# Editing a minibinder against a bacterial thioredoxin

The binder covers a patch of thiol reductase thioredoxin, from a Deltaproteobacteria bacterium, where strands, a loop and a helix meet. Nonpolar side chains lie there among charged and polar ones.

Target sequence: MGIFDWFKAADGVRPAAIRTLPQWQEQVKKAENPVILEVWSDNCPPCRRMVPVLDKVASRYAGRVTVVTVGTDADLALLRMLQVRSTPTVVIYDRGEELGRMVGFRPEGWFHQMIEAEFPSATA

Starting binder, 86 residues: MRRERRERILRRMERLMRRVRRSGRYSFLDAADLRYLLAYYYARYAGDEEDIERFEGGEPDEDFFLSGFDPDIRREAREILRELRR

Co-folded model of the target and the binder:
């Protein structure tokens, strides 16, 4: 990782890292906007591929869709509640309610089309 | 690609998406996978330059994107893709 990668997200909203159940309650459960939550781990090449994708999604939909991340080093209470068995896992919420989840890498365009189809007011 | 052929393929894609949605067996995320796969290759082979630019982040892995579907859905999706490629 070079010095220029350090500045990659300097100009935009980035995914918020959360570690605790209270943070999840505040940033996910209480959210009025849709939330994209990614659970990730170290030594996970598809997780690394997701980093620039979710950076761009978080920036593109700032204020309309919230992106958060949870590392597998997060608090046990949060990890147990999420019940994730593999990484990356992406969980989609709307108004605090889980709508669905998926495992594995998806490219940026997939997120744009999913958001357009399921949350059209976020793309206006 | 000819307009008539493009329209025929689009109708086939739309029918497959309706079949997936009506089955009750697949999540909206499964449907998103199939939609992205079909739309990507439609844009690539039947669309114009503006269409393909919407697919920032690149080409889907066909086998992975179809892995969650029953064999009949996978077969029809692959037949559509083959027709797009000729």
């Amino acid at each position: 990782m070079g010095i220029f990668d350090w500045f990659k997200a300097a100009d935009g909203v980035r995914p918020a890292a959360i570690r605790t159940l209270p943070q999840w309650q505040e940033q996910v459960k209480k959210a009025e906007n849709p939330v994209i939550l990614e659970v990730w781990s170290d030594n996970c090449p598809p997780c690394r591929r997701m980093v620039p994708v979710l950076d761009k999604v978080a920036s593109r939909y700032a204020g309309r869709v919230t992106v958060v991340t949870v590392g597998t080093d997060a608090d046990l209470a949060l990890l147990r509640m999420l019940q994730v068995r593999s990484t990356p896992t992406v969980v989609i919420y709307d108004r605090g309610e889980e709508l669905g989840r998926m495992v594995g890498f998806r490219p940026e365009g997939w997120f744009h089309q999913m958001i357009e189809a399921e949350f059209p007011s976020a793309t206006a | 690609m000819r307009r008539e052929r493009r329209e025929r393929i689009l109708r086939r894609m739309e029918r497959l998406m309706r079949r997936v949605r009506r089955s009750g067996r697949y999540s909206f995320l499964d449907a998103a996978d199939l939609r992205y796969l079909l739309a990507y290759y439609y844009a690539r082979y039947a669309g114009d330059e503006e269409d393909i630019e919407r697919f920032e982040g690149g080409e889907p892995d066909e086998d992975f994107f179809l892995s969650g579907f029953d064999p009949d859905i996978r077969r029809e999706a692959r037949e559509i893709l083959r027709e797009l490629r000729r």

All structures and outcomes here are computed predictions, untested by experiment.

The binder's second helix lies across target strand residues I92 and L99 to M102, and target helix residues W110 and M114. Its fourth helix meets R106 in the target's loop. Each design edits the parent sequence, meaning the best binder so far.

## Y42→L/F55→M

Binder Y42, in the second helix, has no steady target contact, and F55, in the third, grazes target Q113. Is this variant predicted to bind worse than the starting sequence?

No, it's better, and it becomes the parent sequence. L42 makes no lasting contact, while M55 brushes target G109 and Q113. These contacts don't explain the gain.

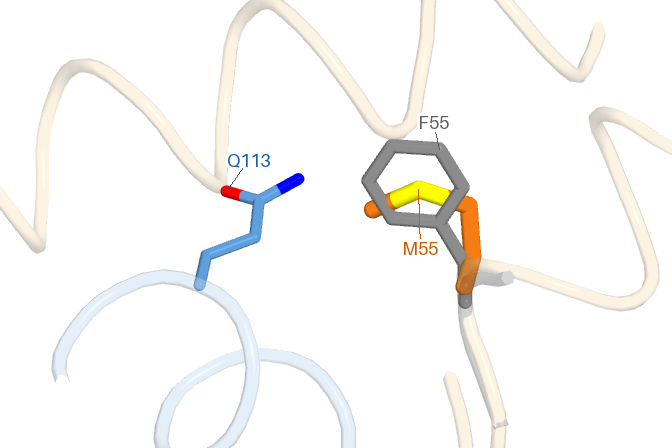
F55→M near target Q113, with the old side chain gray, the new one orange and the target blue. Each close-up shows one of several predicted models, with close polar atoms joined by dashes; only those that persist from model to model count as bonds in the text.

## L29→I/Y36→L

In the second helix, L29 nestles among target I92, G100, R101, M102 and W110, while Y36 rests on target P107, G109 and W110. Do these edits give better predicted affinity than the parent sequence has?

No, far poorer. The binder has no reliable placement, and the edits are dropped. Branching nearer the backbone at 29 or losing the ring at 36 could spoil the fit.

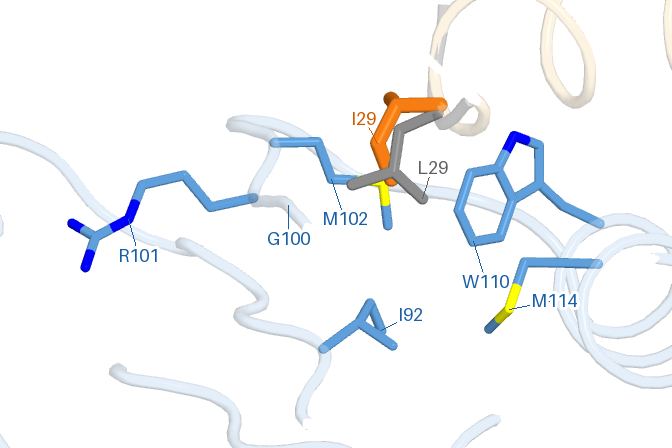
L29→I among target I92, G100, R101, M102, W110 and M114.

## L29→R/A32→R

Binder L29 lies against the target's strands, and A32, a helical turn along, touches target W110 and M114. Would two arginines be expected to disrupt binding?

Yes, severely, so the parent sequence stands. No dependable bound arrangement emerges. Long, charged side chains probably suit this nonpolar patch poorly, though their separate effects are unknown.

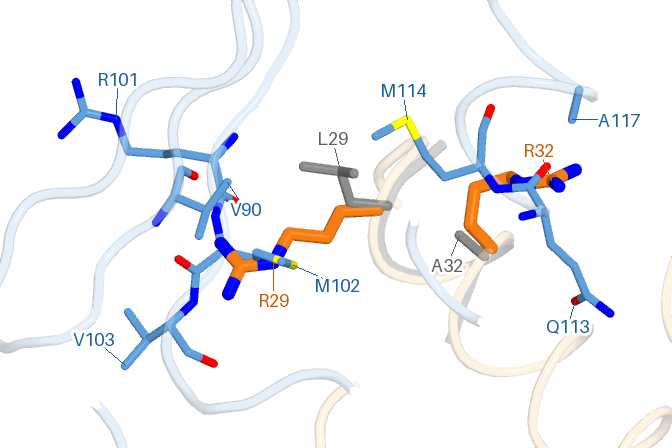
L29→R/A32→R, overlaid on the parent's pose, near target V90, M102, Q113 and M114.

## F28→I

F28, in the second helix, spreads its ring over target I92, L99, M114 and E118. In which direction, if any, does predicted binding move with isoleucine?

Downward, and the design is set aside. I28 keeps target L99 and E118 but loses I92 and M114. The smaller side chain probably covers too little nonpolar surface, despite a new salt bridge from binder R21 to target E118.

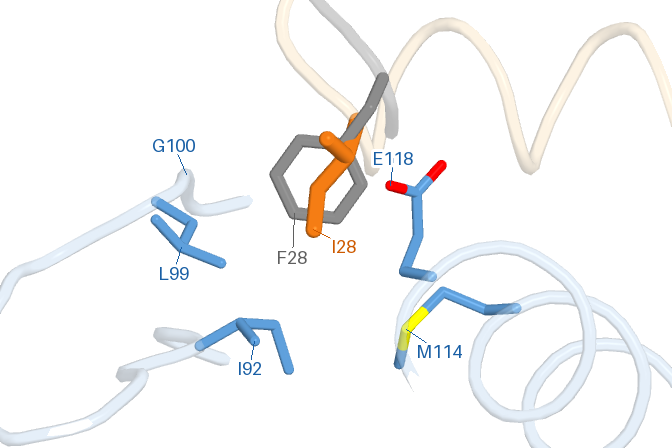
F28→I beside target I92, L99, M114 and E118.

## L29→A

Binder L29 reaches target I92, G100 to M102, and W110. Is modelled binding gained or reduced with alanine?

Reduced, so leucine stays. A29 touches only target M102, and binder A32 loses target M114. New hydrogen bonds, from binder R35 to target Q113 and binder G57 to target E108, apparently cannot replace the lost packing.

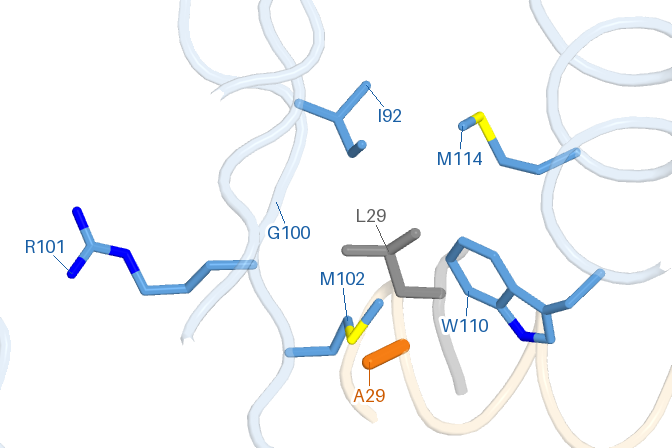
L29→A facing target I92, G100, R101, M102 and W110.

## F28→I/A39→N/F65→Y

Binder F28 covers target I92, L99, M114 and E118. A39, in the same helix, skims target Q113, and F65, in the fourth, leans on target R106 and W110. Are these edits predicted to improve, impair or maintain binding?

They likely improve it, and all three enter the parent sequence. I28 touches target L99 and E118, N39 hydrogen-bonds to target Q113, and Y65 keeps the old ring's partners. Since F28→I alone is unfavorable, the gain plausibly comes from the new amide, the tyrosine or the combination.

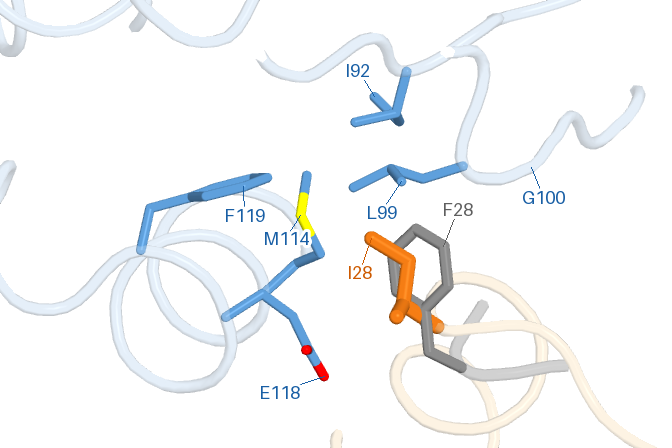
F28→I near target I92, L99, M114, E118 and F119.

## I52→L

I52, in the binder's third helix, has no consistent target contact. Is the leucine variant predicted to bind worse than the parent sequence?

No, it's better, and the edit is carried forward. L52 also lacks steady contact, but binder loop residue E56 gains a salt bridge with target R60. The effect may be indirect, with altered helix packing repositioning the loop.

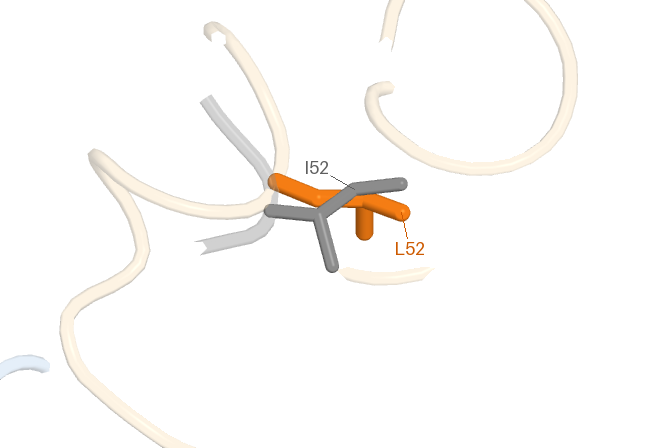
I52→L, with no target residue close enough to be drawn.

## S27→Y/E56→Q

Both positions lie in binder loops. S27 grazes target L99 and G100. E56 pairs with target R60, sits near the like-charged E108 and shares a backbone hydrogen bond with G109. Do these edits give better computed affinity?

No, poorer, and neither is kept. Y27 finds no steady partner, and binder I28 loses the contact with target I92 that it has in the parent sequence. Q56 hydrogen-bonds to target E108 but gives up the salt bridge. Either loss could contribute.

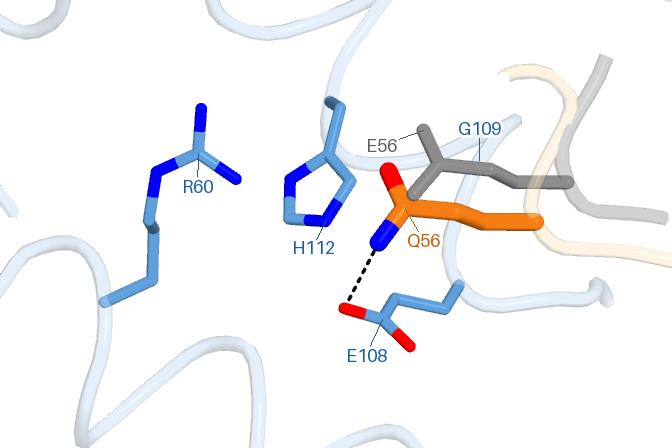
E56→Q among target R60, E108, G109 and H112.

## L29→M/Y36→S

Binder L29 spans the target's strands and W110, while Y36 covers target P107, G109 and W110. Would this pair be expected to disrupt binding?

Yes, greatly, and the parent sequence stays. M29 retains leucine's partners and adds target V90, whereas S36 reaches only target W110. Losing the ring is the likelier cause, although the edits aren't separated.

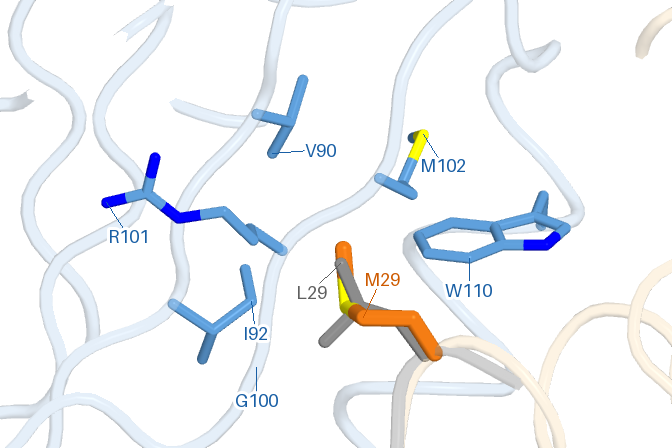
L29→M against target V90, I92, M102 and W110.

## I28→A/A32→V

Binder I28 touches target I92, L99 and E118, and A32 meets target W110 and M114. Which way, if at all, does predicted binding shift?

Downward, so both edits are dropped. A28 retains only target E118, while V32 adds target Q113. Lost nonpolar contact at 28 may be responsible, as may extra bulk at 32.

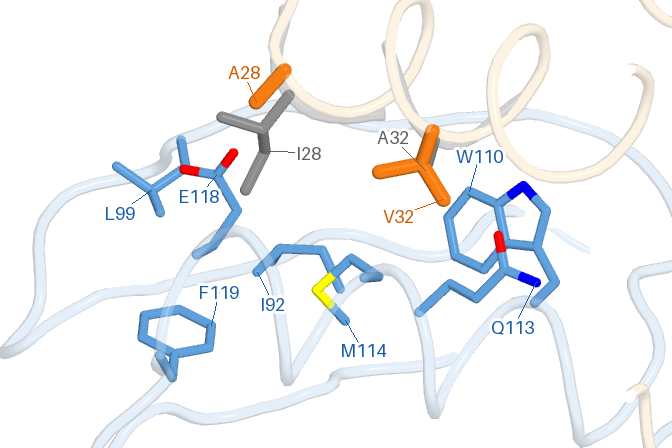
I28→A/A32→V near target I92, L99, W110, Q113, M114 and E118.

## E56→R/F64→Y

Binder E56 pairs with target R60 near E108, and F64, in the fourth helix, rests against target R106. Is predicted binding gained or reduced?

Neither; it's about the same, and the parent sequence is retained. R56 forms a salt bridge with target E108 instead, and Y64 trades its packing for a hydrogen bond to the backbone of target V103. These exchanges may roughly balance.

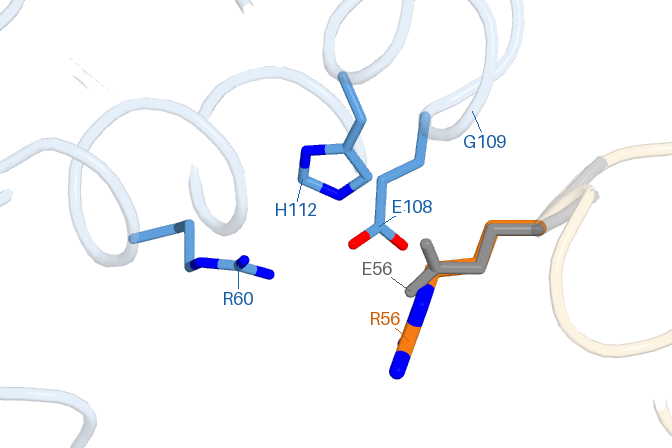
E56→R beside target R60, E108, G109 and H112.

## Y36→E

The ring of binder Y36 lies over target P107, G109 and W110. Is glutamate expected to improve, impair or maintain binding?

It likely impairs binding greatly and is not kept. The binder cannot be placed with confidence. Proline, glycine and tryptophan offer a surface suited to an aromatic ring, which a flexible, charged side chain probably cannot replace.

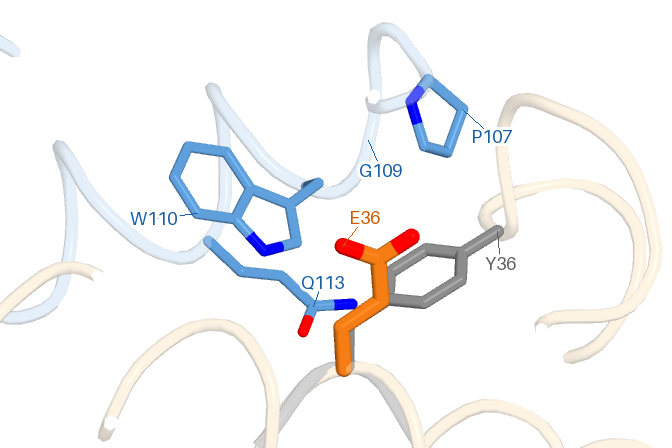
Y36→E, overlaid on the parent's pose, by target P107, G109, W110 and Q113.

## S27→N

Binder loop residue S27 only skims target L99 and G100. Is the asparagine variant predicted to bind worse than the parent sequence?

No, they're comparable, and serine stays. N27 settles against target G100, a small contact that seems to add little.

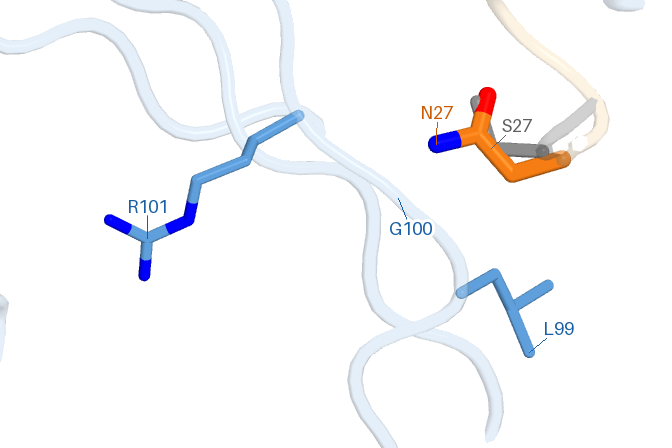
S27→N next to target L99, G100 and R101.

## A32→W/Y65→Q

Binder A32 sits against target W110 and M114, and Y65 against target R106. Do these edits give better modelled affinity?

No, poorer, so neither is adopted. W32 adds target Q113, A117 and a hydrogen bond to E118, and Q65 still touches target R106. However, binder I28 loses target I92, and binder E56 loses target R60. Tryptophan's bulk may shift the binder, and removing the ring at 65 may also cost something.

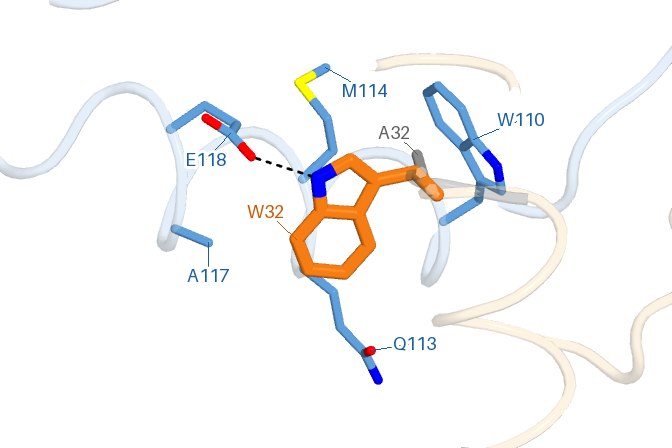
A32→W along target W110, Q113, M114, A117 and E118.

## L29→W/R35→L/E56→Q

Binder L29 fits against the target's strands and W110. R35, in the same helix, brushes target Q113, M114, A117 and E118, and E56 pairs with target R60. Would these edits disrupt predicted binding?

Yes, badly, and all are discarded. W29 misses target I92, L35 makes only glancing contact, and Q56 exchanges the salt bridge for a hydrogen bond to target E108. Tryptophan may be too large for leucine's place, but no edit can be singled out.

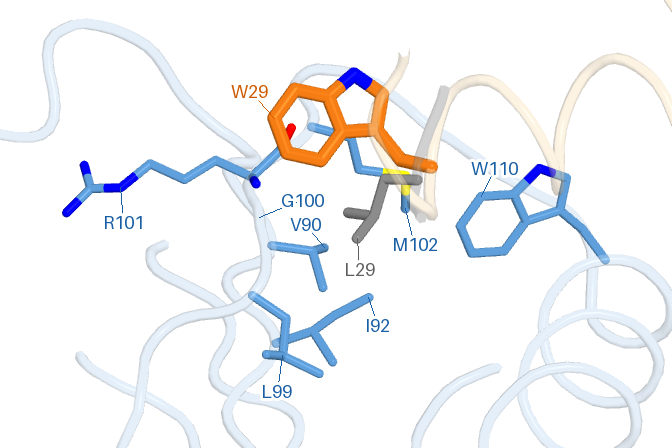
L29→W among target V90, I92, L99, M102 and W110.

## R35→E/Y65→E

Binder R35 lightly touches the target helix from Q113 to E118, and Y65 leans on target R106. In which direction, if any, does computed binding change?

Sharply downward, leaving the parent sequence in place. No convincing bound arrangement appears. Repulsion between E35 and target E118 is one possible cause, and loss of the ring at 65 is another.

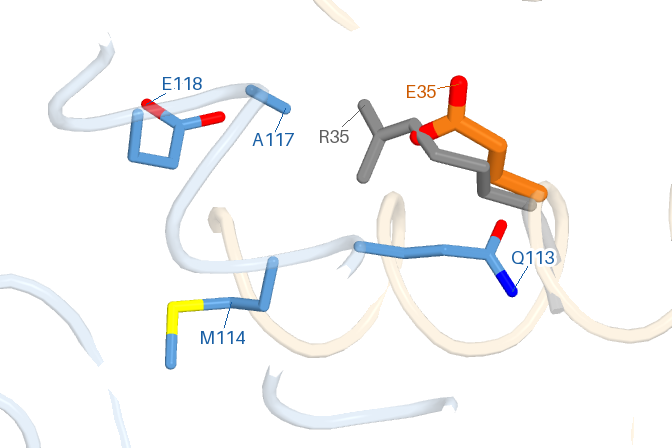
R35→E near target Q113, M114, A117 and E118.

## R35→K/Y36→L/E56→N

Binder R35 skims the target helix, Y36 covers target P107, G109 and W110, and E56 links to target R60 and G109. Is predicted binding gained or reduced?

Much reduced, and the edits are dropped. K35 grazes target Q113, L36 loses target G109, and N56 touches only target P107. Binder I28 also loses target I92. The result fits a need for the ring at 36, though the lost loop interactions could matter too.

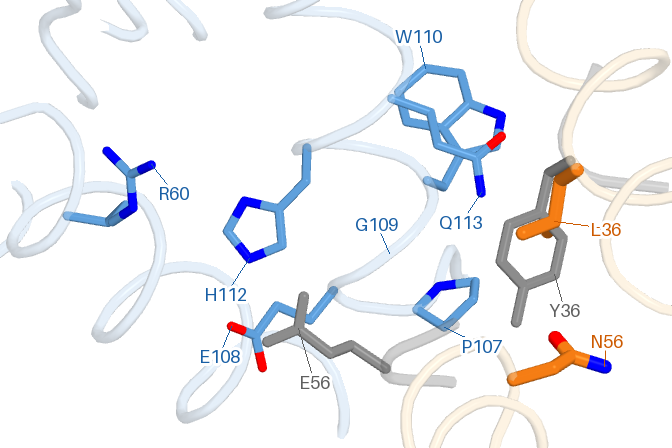
Y36→L/E56→N around target R60, P107, E108, G109 and W110.

## D33→R

D33, in the second helix, forms a salt bridge with target R106 and a hydrogen bond to target W110. Is arginine predicted to improve, impair or maintain binding?

It likely impairs binding severely, so aspartate stays. R33 loses both interactions and puts a positive charge beside target R106. That probably outweighs a new hydrogen bond from the backbone of binder A32 to target W110.

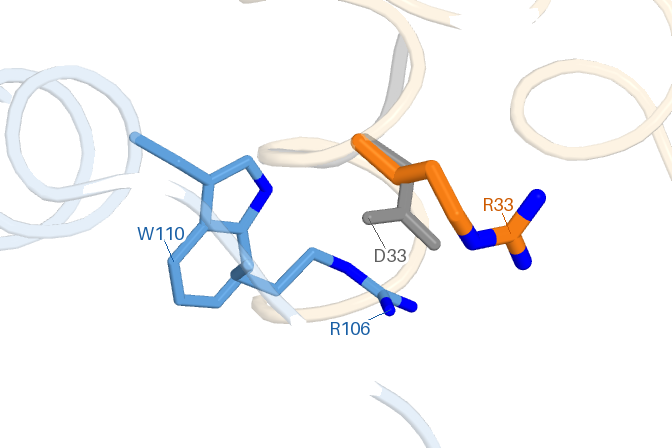
D33→R beside target R106 and W110.

## What this target wants from a binder

The best design carries F28→I/A39→N/Y42→L/I52→L/F55→M/F65→Y. It is predicted to bind far better than the start, with a confidently modelled interface.

Final sequence: MRRERRERILRRMERLMRRVRRSGRYSILDAADLRYLLNYYLARYAGDEEDLERMEGGEPDEDFYLSGFDPDIRREAREILRELRR

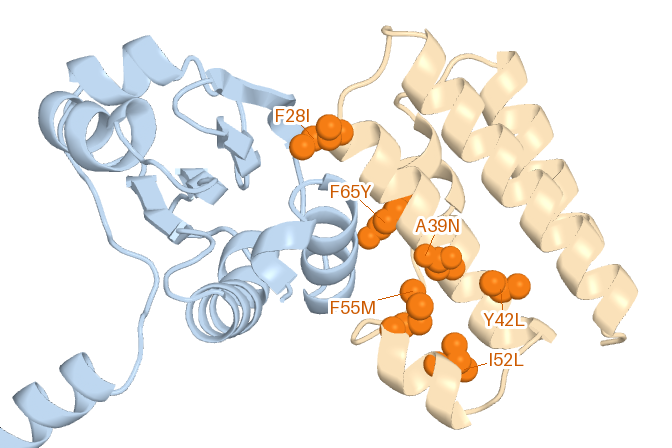
The final complex, with the target pale blue, the binder pale orange and side chains that differ from the start as orange spheres.

The predictions favor an interface carried by the binder's second helix: leucine at 29 against the target's strands, aspartate at 33 facing target R106 and W110, and tyrosine at 36 over target P107, G109 and W110. Single edits support each choice. Combined edits suggest, less firmly, a small residue at 32, a sizeable nonpolar one at 28, and a hydrogen-bonding partner for target Q113 at 39.

Around this core, the favored design keeps aromatic rings at 64 and 65 against target R106, and E56 paired with target R60, although R56 is comparable alongside Y64. Positions without steady contact, such as 52, can also matter.

The predictions argue against shrinking 29, removing the ring at 36 or placing a positive charge at 33. They also caution against bulk or charge at 29 and 32, where extra contacts do not guarantee better predicted binding.